Substitutions in a nanobody against an IDEAL domain-containing protein from Bacillales

Target sequence: MSLTEYNAKYEYIIRSNISDRQKALKLADLMSDMEGHLRNDIGEHRNKEAHALYKKISLLSSLL

Starting nanobody (VHH) sequence: QVQLVESGGGLVQAGDSLRLSCAASGRDISFYKMGWFRQAPGKERERVASINVATGSTDYADSVKGRFTISRDNAKRTLYLQMNTLKPEDTAVYYCAAADRSLRLYWGQGTQVTVSS

Structure prediction before any mutation:
């Protein structure tokens, strides 16, 4: 799954008309999926952008 | 359009108290959740405390429970973090964070808190 597809899934979850608890659960699932792809380090630049998205999702989830 | 501005950081000794403030500037943003995060050198940014703006419900990281208090002034739209019994391990840059009802995150630039022995 590409970084663009991860961004799209993130935006879909955030804009969904569901509870904060459900958003937190879906964001946790997305983070777990991203962890698998982060182990496939393909170029330092793409790795940095993927890690930045992952950190943003983690921080938002912890505030919810 | 919206800026969060932290203040109240500084250098203090262990056992001291410090109060951080976070003022929102700009217009027409209703925040849903607000909180304080911190980042020590070489560590990941972590949530310290959070508050639900509508209900007043609060939550704290285990490391600060009983020592730190998050609060909000309803009239001034200002977020506070009262930090009592400060320890050297509380040394970090402290960030104010807010989420609007669309869950867009807004961050302040941070204020340094340094606690010496």
């Amino acid at each position: 799954m590409s970084l663009t597809e991860y961004n799209a899934k993130y935006e879909y979850i955030i804009r969904s008309n569901i509870s904060d608890r459900q958003k937190a659960l879906k964001l946790a699932d997305l983070m777990s999926d991203m962890e698998g792809h982060l182990r496939n380090d393909i170029g330092e630049h793409r790795n940095k952008e993927a890690h930045a998205l992952y950190k943003k999702i983690s921080l938002l989830s912890s505030l919810l | 359009q919206v800026q969060l501005v932290e203040s109240g950081g500084g250098l203090v000794q262990a056992g001291d108290s410090l109060r951080l403030s976070c003022a929102a500037s700009g217009r027409d943003i209703s925040f849903y959740k607000m909180g304080w995060f911190r980042q020590a050198p070489g560590k990941e940014r972590e949530r310290v405390a959070s508050i639900n703006v509508a209900t007043g419900s609060t939550d704290y990281a285990d490391s600060v429970k009983g020592r730190f208090t998050i609060s909000r002034d309803n009239a001034k739209r200002t977020l506070y973090l009262q930090m009592n019994t400060l320890k050297p391990e509380d040394t970090a840059v402290y960030y104010c964070a807010a989420a609007d009802r669309s869950l867009r995150l807004y961050w302040g630039q941070g204020t340094q808190v340094t606690v010496s022995s």

The site comprised target residues Y10, I14, D20, K23, K55, L59, L60, S62 and L63, all in helices, and the terminal loop residue L64. Initially, the nanobody's Y32 and K33 engaged target D20, while its F37, R45, L103, L105 and W107 covered the target's leucines. Nanobody numbering is sequential along the chain.

All structures, and all gains or losses in binding, were computed rather than measured. Each round modified the best design so far, called the template.

In round 1, following G35→F in CDR1, the complex was predicted to be far less stable. G35 had only grazed target L63, and the variant could not be placed reliably on the target. A phenyl ring probably needed more room than this position offered.

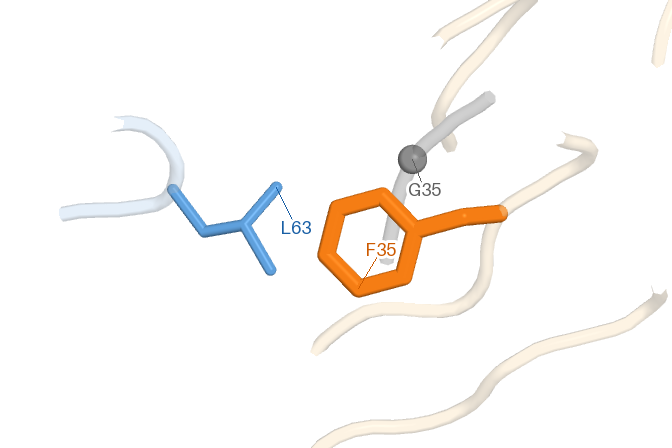
G35→F is shown near target L63, with the old side chain in gray, the new one in orange and target residues in blue. Only one of the repeated predictions is pictured each time, with dashes for its possible hydrogen bonds; the text goes by what most predictions agree on, which may be fewer bonds.

Round 2 introduced G35→M with L105→M in CDR3, and the result was a large decline in predicted binding. L105 had rested against target L60, but no dependable binding mode emerged for the variant. Crowding at position 35 was again plausible, although the two effects could not be separated.

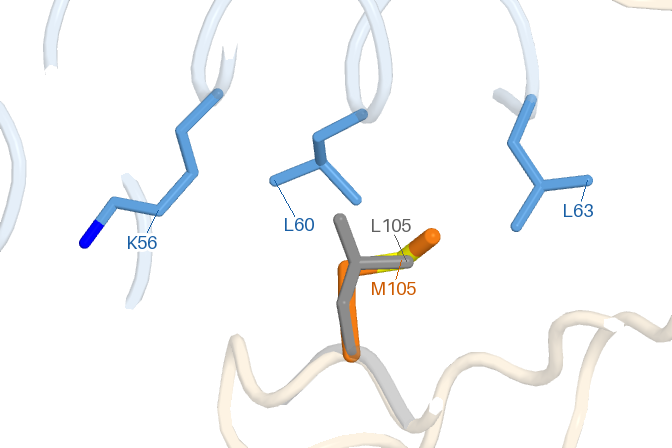
L105→M is shown with target K56, L60 and L63, with the variant laid onto the template's pose.

Round 3 modified the nanobody through N52→Y in CDR2 and S102→G in CDR3, and its predicted affinity rose. N52 had lacked a consistent contact, whereas the longer tyrosine formed a hydrogen bond with target D20. Position 102 skimmed target I14 both before and after. Elsewhere, the nanobody's K33 gained a hydrogen bond to the backbone of target L63, and its L105 reached target L59. The tyrosine bond was a plausible contributor, though neither substitution was tested alone. The pair entered the template.

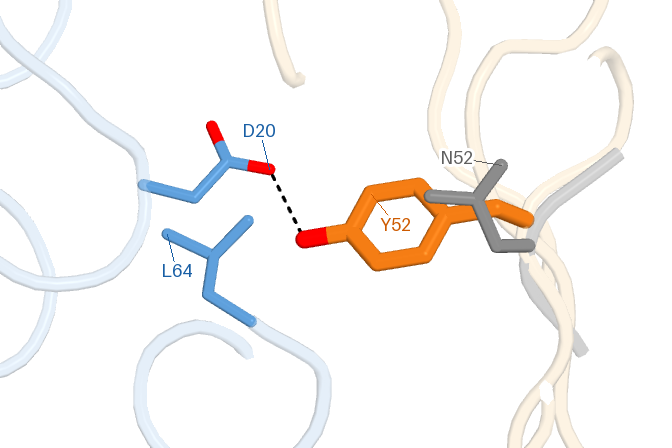
N52→Y is shown with target D20 and L64.

In round 4, Y52→H with L103→F in CDR3 appeared to compromise modelled binding. The shorter histidine lost the hydrogen bond to target D20. F103 kept the leucine's contacts with target I14, K23, L60 and L64 and added D20, while the nanobody's Y32 gained contact with target L64. The extra contacts may not have compensated for the lost bond, or the ring may have fitted less well. The template was retained.

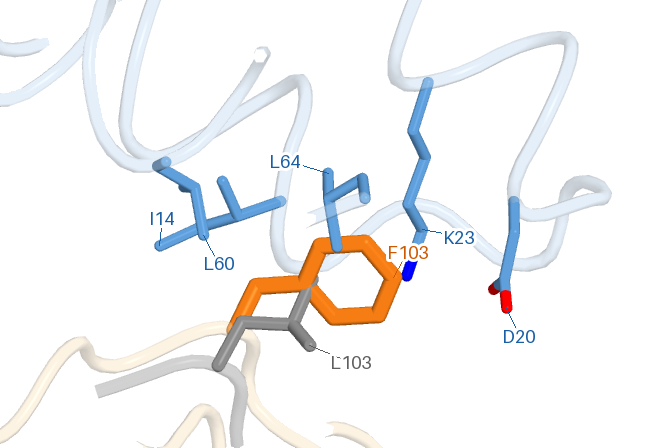
L103→F is shown among target I14, D20, K23, L60 and L64.

Round 5 tested L105→M alone, a predicted downgrade to binding. The leucine had lain against target L59 and L60, whereas the methionine met L60 and L63. The nanobody's Y52 also lost its hydrogen bond to target D20, suggesting a shift that spread across the interface. The substitution was not kept.

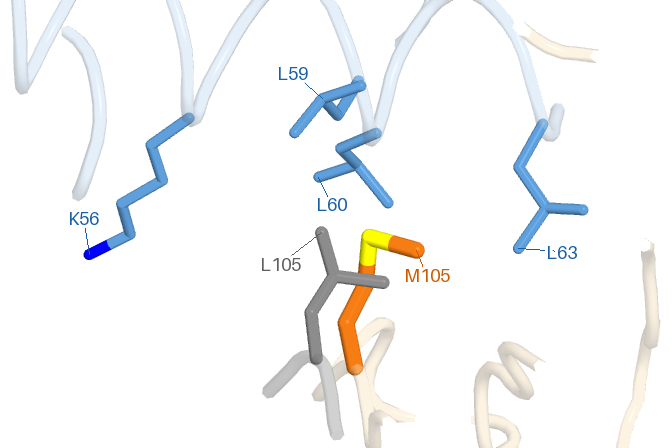
L105→M is shown with target K56, L59, L60 and L63.

In round 6, Y32→R in CDR1 with G102→H left the predicted strength of the interaction about the same. Y32 had contacted target D20 and formed a hydrogen bond with it. R32 made a salt bridge there instead, but brought its positive charge close to target K23, which may have cancelled the benefit. H102, like the glycine, only brushed target I14. The template stood.

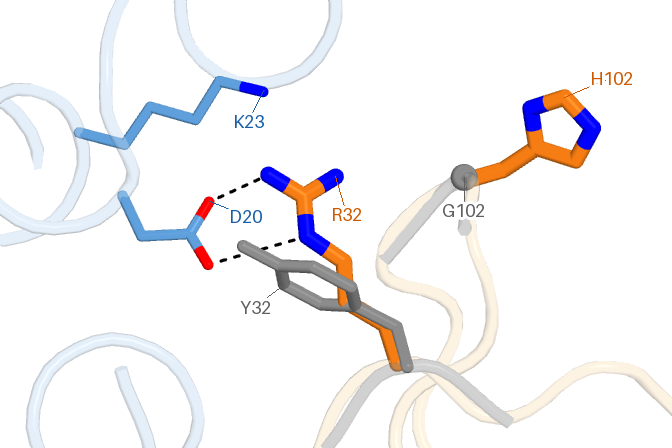
Y32→R and G102→H are shown with target D20 and K23.

Following Y32→H alone in round 7, the modelled complex was more stable. Histidine preserved the hydrogen bond to target D20, though with less packing against it in this model. A compact, largely neutral donor may have suited an acid with a lysine nearby, but no new contact explained the gain. H32 was carried forward.

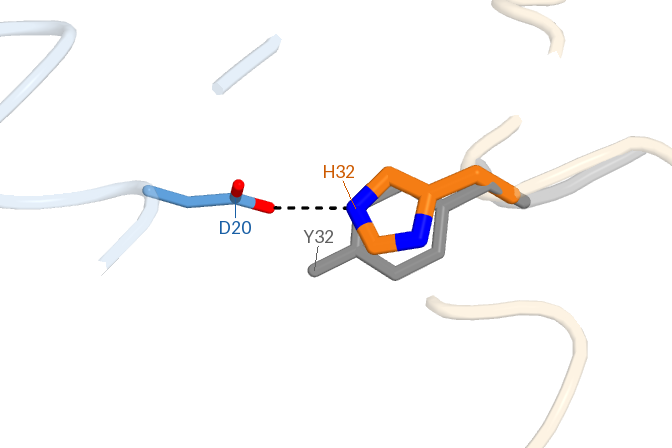
Y32→H is shown with target D20.

Introducing G102→R in round 8 produced no appreciable shift in predicted binding. Arginine remained as marginal to target I14 as glycine had been, consistent with a position at the rim of the interface. The nanobody's Y52 lost some packing against target D20 at no evident cost. G102 was kept.

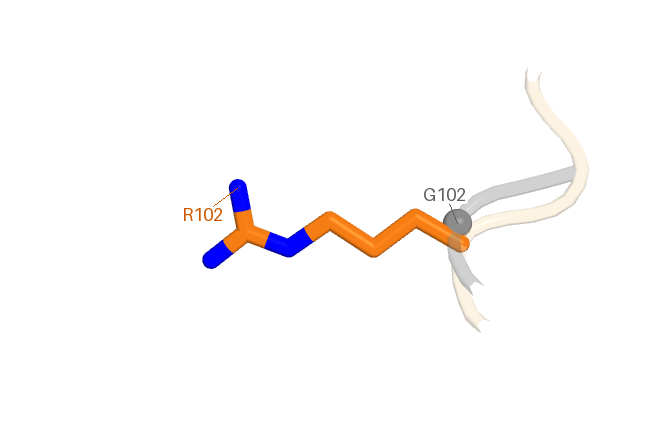
G102→R is shown, with no target residue close enough to be drawn.

Round 9 altered the nanobody through K33→N in CDR1 and L105→V, and its predicted affinity fell sharply. K33 had lain along target L63 and donated hydrogen bonds to the backbone of L63 and L64, while L105 had covered target L59 and L60. The variant's placement was uncertain. Both replacements were shorter and may have failed to reach these partners.

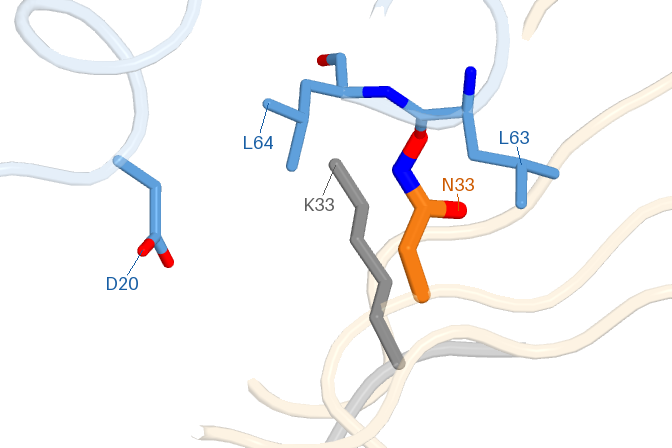
K33→N is shown with target D20, L63 and L64.

In round 10, L103→M with L105→I appeared to compromise modelled binding severely. The two leucines had together covered target I14, L59, L60 and L64, and no credible complex was obtained without them. Since both replacements were hydrophobic, shape probably mattered at one or both positions.

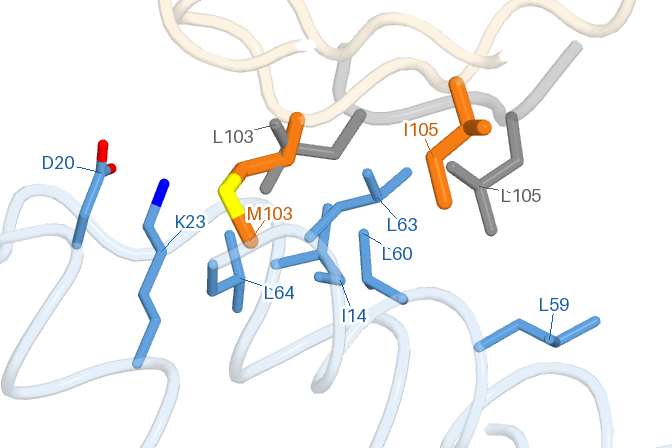
L103→M and L105→I are shown with target I14, D20, K23, L59, L60, L63 and L64.

Round 11 combined S50→D and Y52→E in CDR2, a major downgrade to predicted binding. E52 replaced the tyrosine's hydrogen bond and packing at target D20 with a negative charge close to that acid, making repulsion a likely cause. D50 lightly contacted target S62 as well as L63, which the serine had grazed, and a charge beside that leucine may also have been costly. The nanobody's H32 gained packing against target D20, but the pair was discarded.

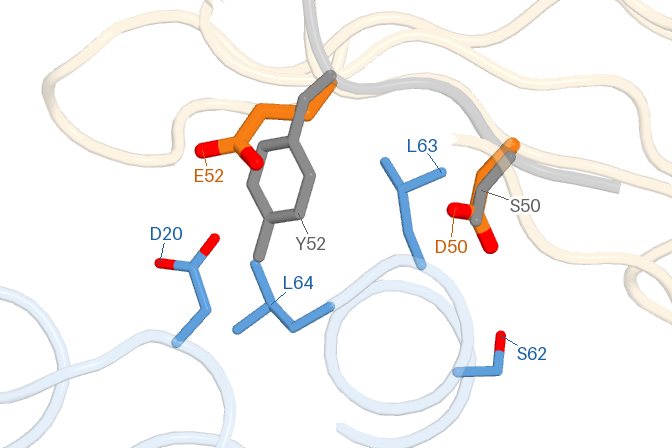
Y52→E and S50→D are shown with target D20, S62, L63 and L64.

In round 12, S50→L with G102→E greatly weakened the predicted interaction. The original residues had only skimmed target L63 and I14, respectively, yet the variant found no reliable orientation. Because position 102 had tolerated other large side chains, crowding by L50 was the likelier explanation, although an effect of the acid was not excluded.

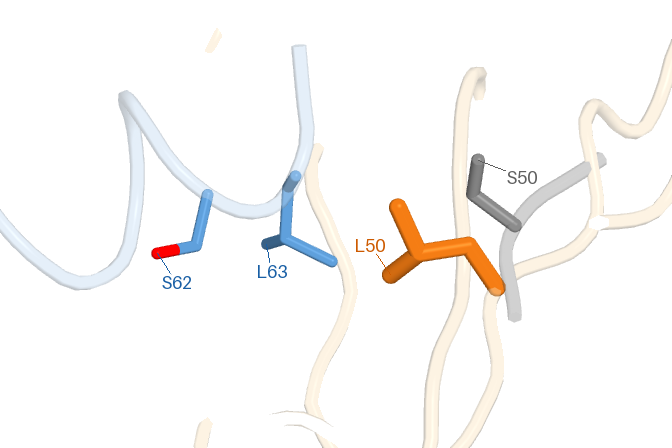
S50→L is shown with target S62 and L63.

Following I29→V in CDR1 and G102→S in round 13, the complex was predicted to be about equally stable. Neither residue at position 29 held a lasting target contact, and serine, like glycine, merely brushed target I14. The nanobody's H32 gained packing against target D20 without evident benefit. The template was unchanged.

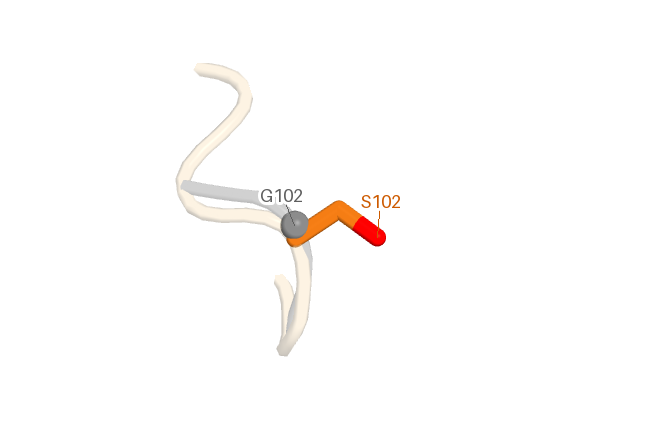
G102→S is shown, with no target residue near enough to be drawn.

Round 14 introduced K33→R with L103→I, giving a steep decline in predicted binding. K33 had bonded to the backbone of target L63 and L64, and L103 had nestled against target I14, L60 and L64. No trustworthy pose was found for the variant. Preserving charge and hydrophobicity was thus insufficient, perhaps because the broader arginine head or the β-branched isoleucine fitted poorly.

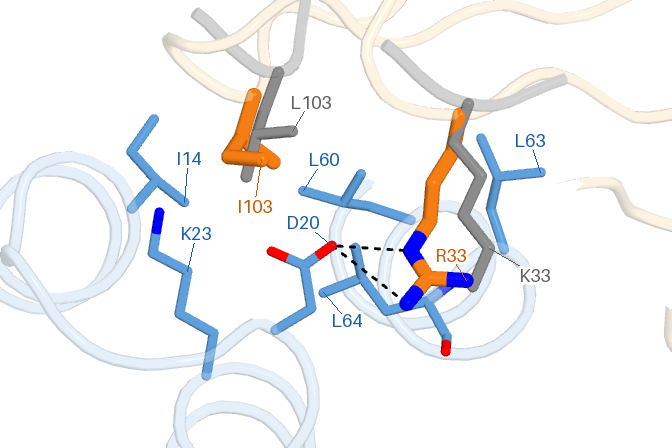
L103→I and K33→R are shown with target I14, D20, K23, L60, L63 and L64.

Round 15 modified the nanobody through H32→K and G35→L, and its predicted affinity dropped markedly. H32 had supplied a hydrogen bond to target D20, and G35 had sat at the edge of target L63. The variant could not be positioned with confidence. Since arginine had been tolerated at position 32 and every enlargement at position 35 had fared badly, L35 was the more probable cause.

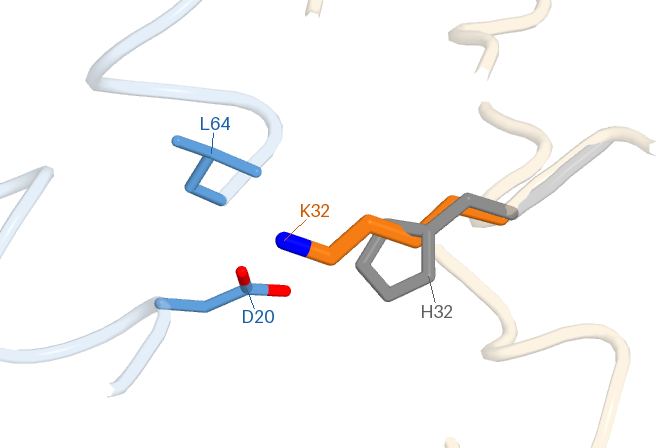
H32→K is shown with target D20 and L64, with the variant superimposed on the template's pose.

In round 16, A54→D in CDR2 with L105→M appeared to boost modelled binding. Position 54 made no stable target contact before or after. M105 retained the leucine's contacts with target L59 and L60 and added L63, whereas in round 5 it had given up L59. The broader hydrophobic coverage may have helped, but this variant also differed from that one in carrying H32 and D54, so methionine alone could not be credited. Both substitutions were adopted.

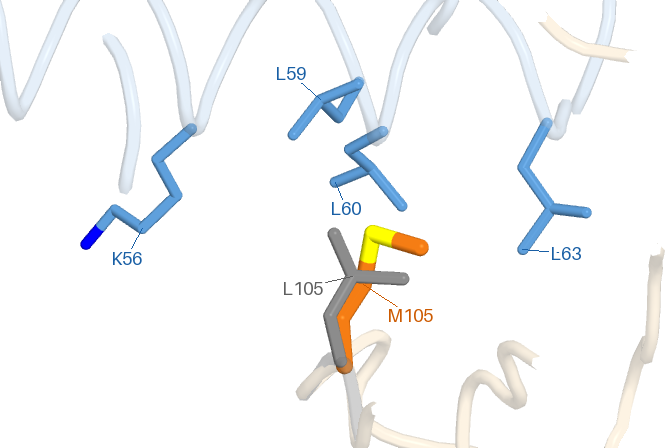
L105→M is shown against target K56, L59, L60 and L63.

The round 16 design was the best overall, carrying Y32→H, N52→Y, A54→D, S102→G and L105→M. Its predicted binding was far better than that of the starting nanobody, and its interface was modelled with moderate confidence.

Final nanobody sequence: QVQLVESGGGLVQAGDSLRLSCAASGRDISFHKMGWFRQAPGKERERVASIYVDTGSTDYADSVKGRFTISRDNAKRTLYLQMNTLKPEDTAVYYCAAADRGLRMYWGQGTQVTVSS

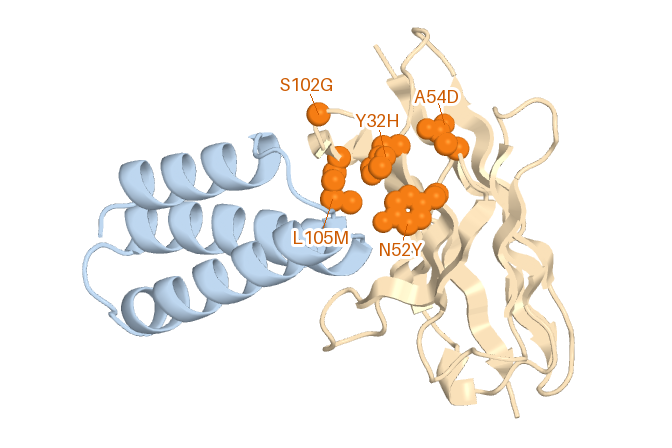
The final complex is shown with the target in pale blue, the nanobody in pale orange and side chains that differ from the start as orange spheres.

Overall, the predictions favored hydrophobic coverage of the target's terminal leucines, bordered by hydrogen bonds. Nanobody L103 covered target I14, K23, L60 and L64, and M105 spanned target L59, L60 and L63, although methionine outperformed leucine in only one context. Framework residues F37, R45 and W107 lay against target L59, with F37 also reaching L63. Target D20 was best served by histidine at nanobody position 32 and tyrosine at 52, and the backbone of target L63 and L64 by lysine at 33. Framework R47 bonded to the backbone of target S62, and E44 formed a salt bridge with target K55, though no framework contact was varied.

Nanobody position 102 accepted several side chains, and 29 tolerated valine. The predictions argued against enlarging G35 or S50, placing an acid beside target D20, or replacing K33 or L103 even conservatively, though most of this evidence came from paired substitutions.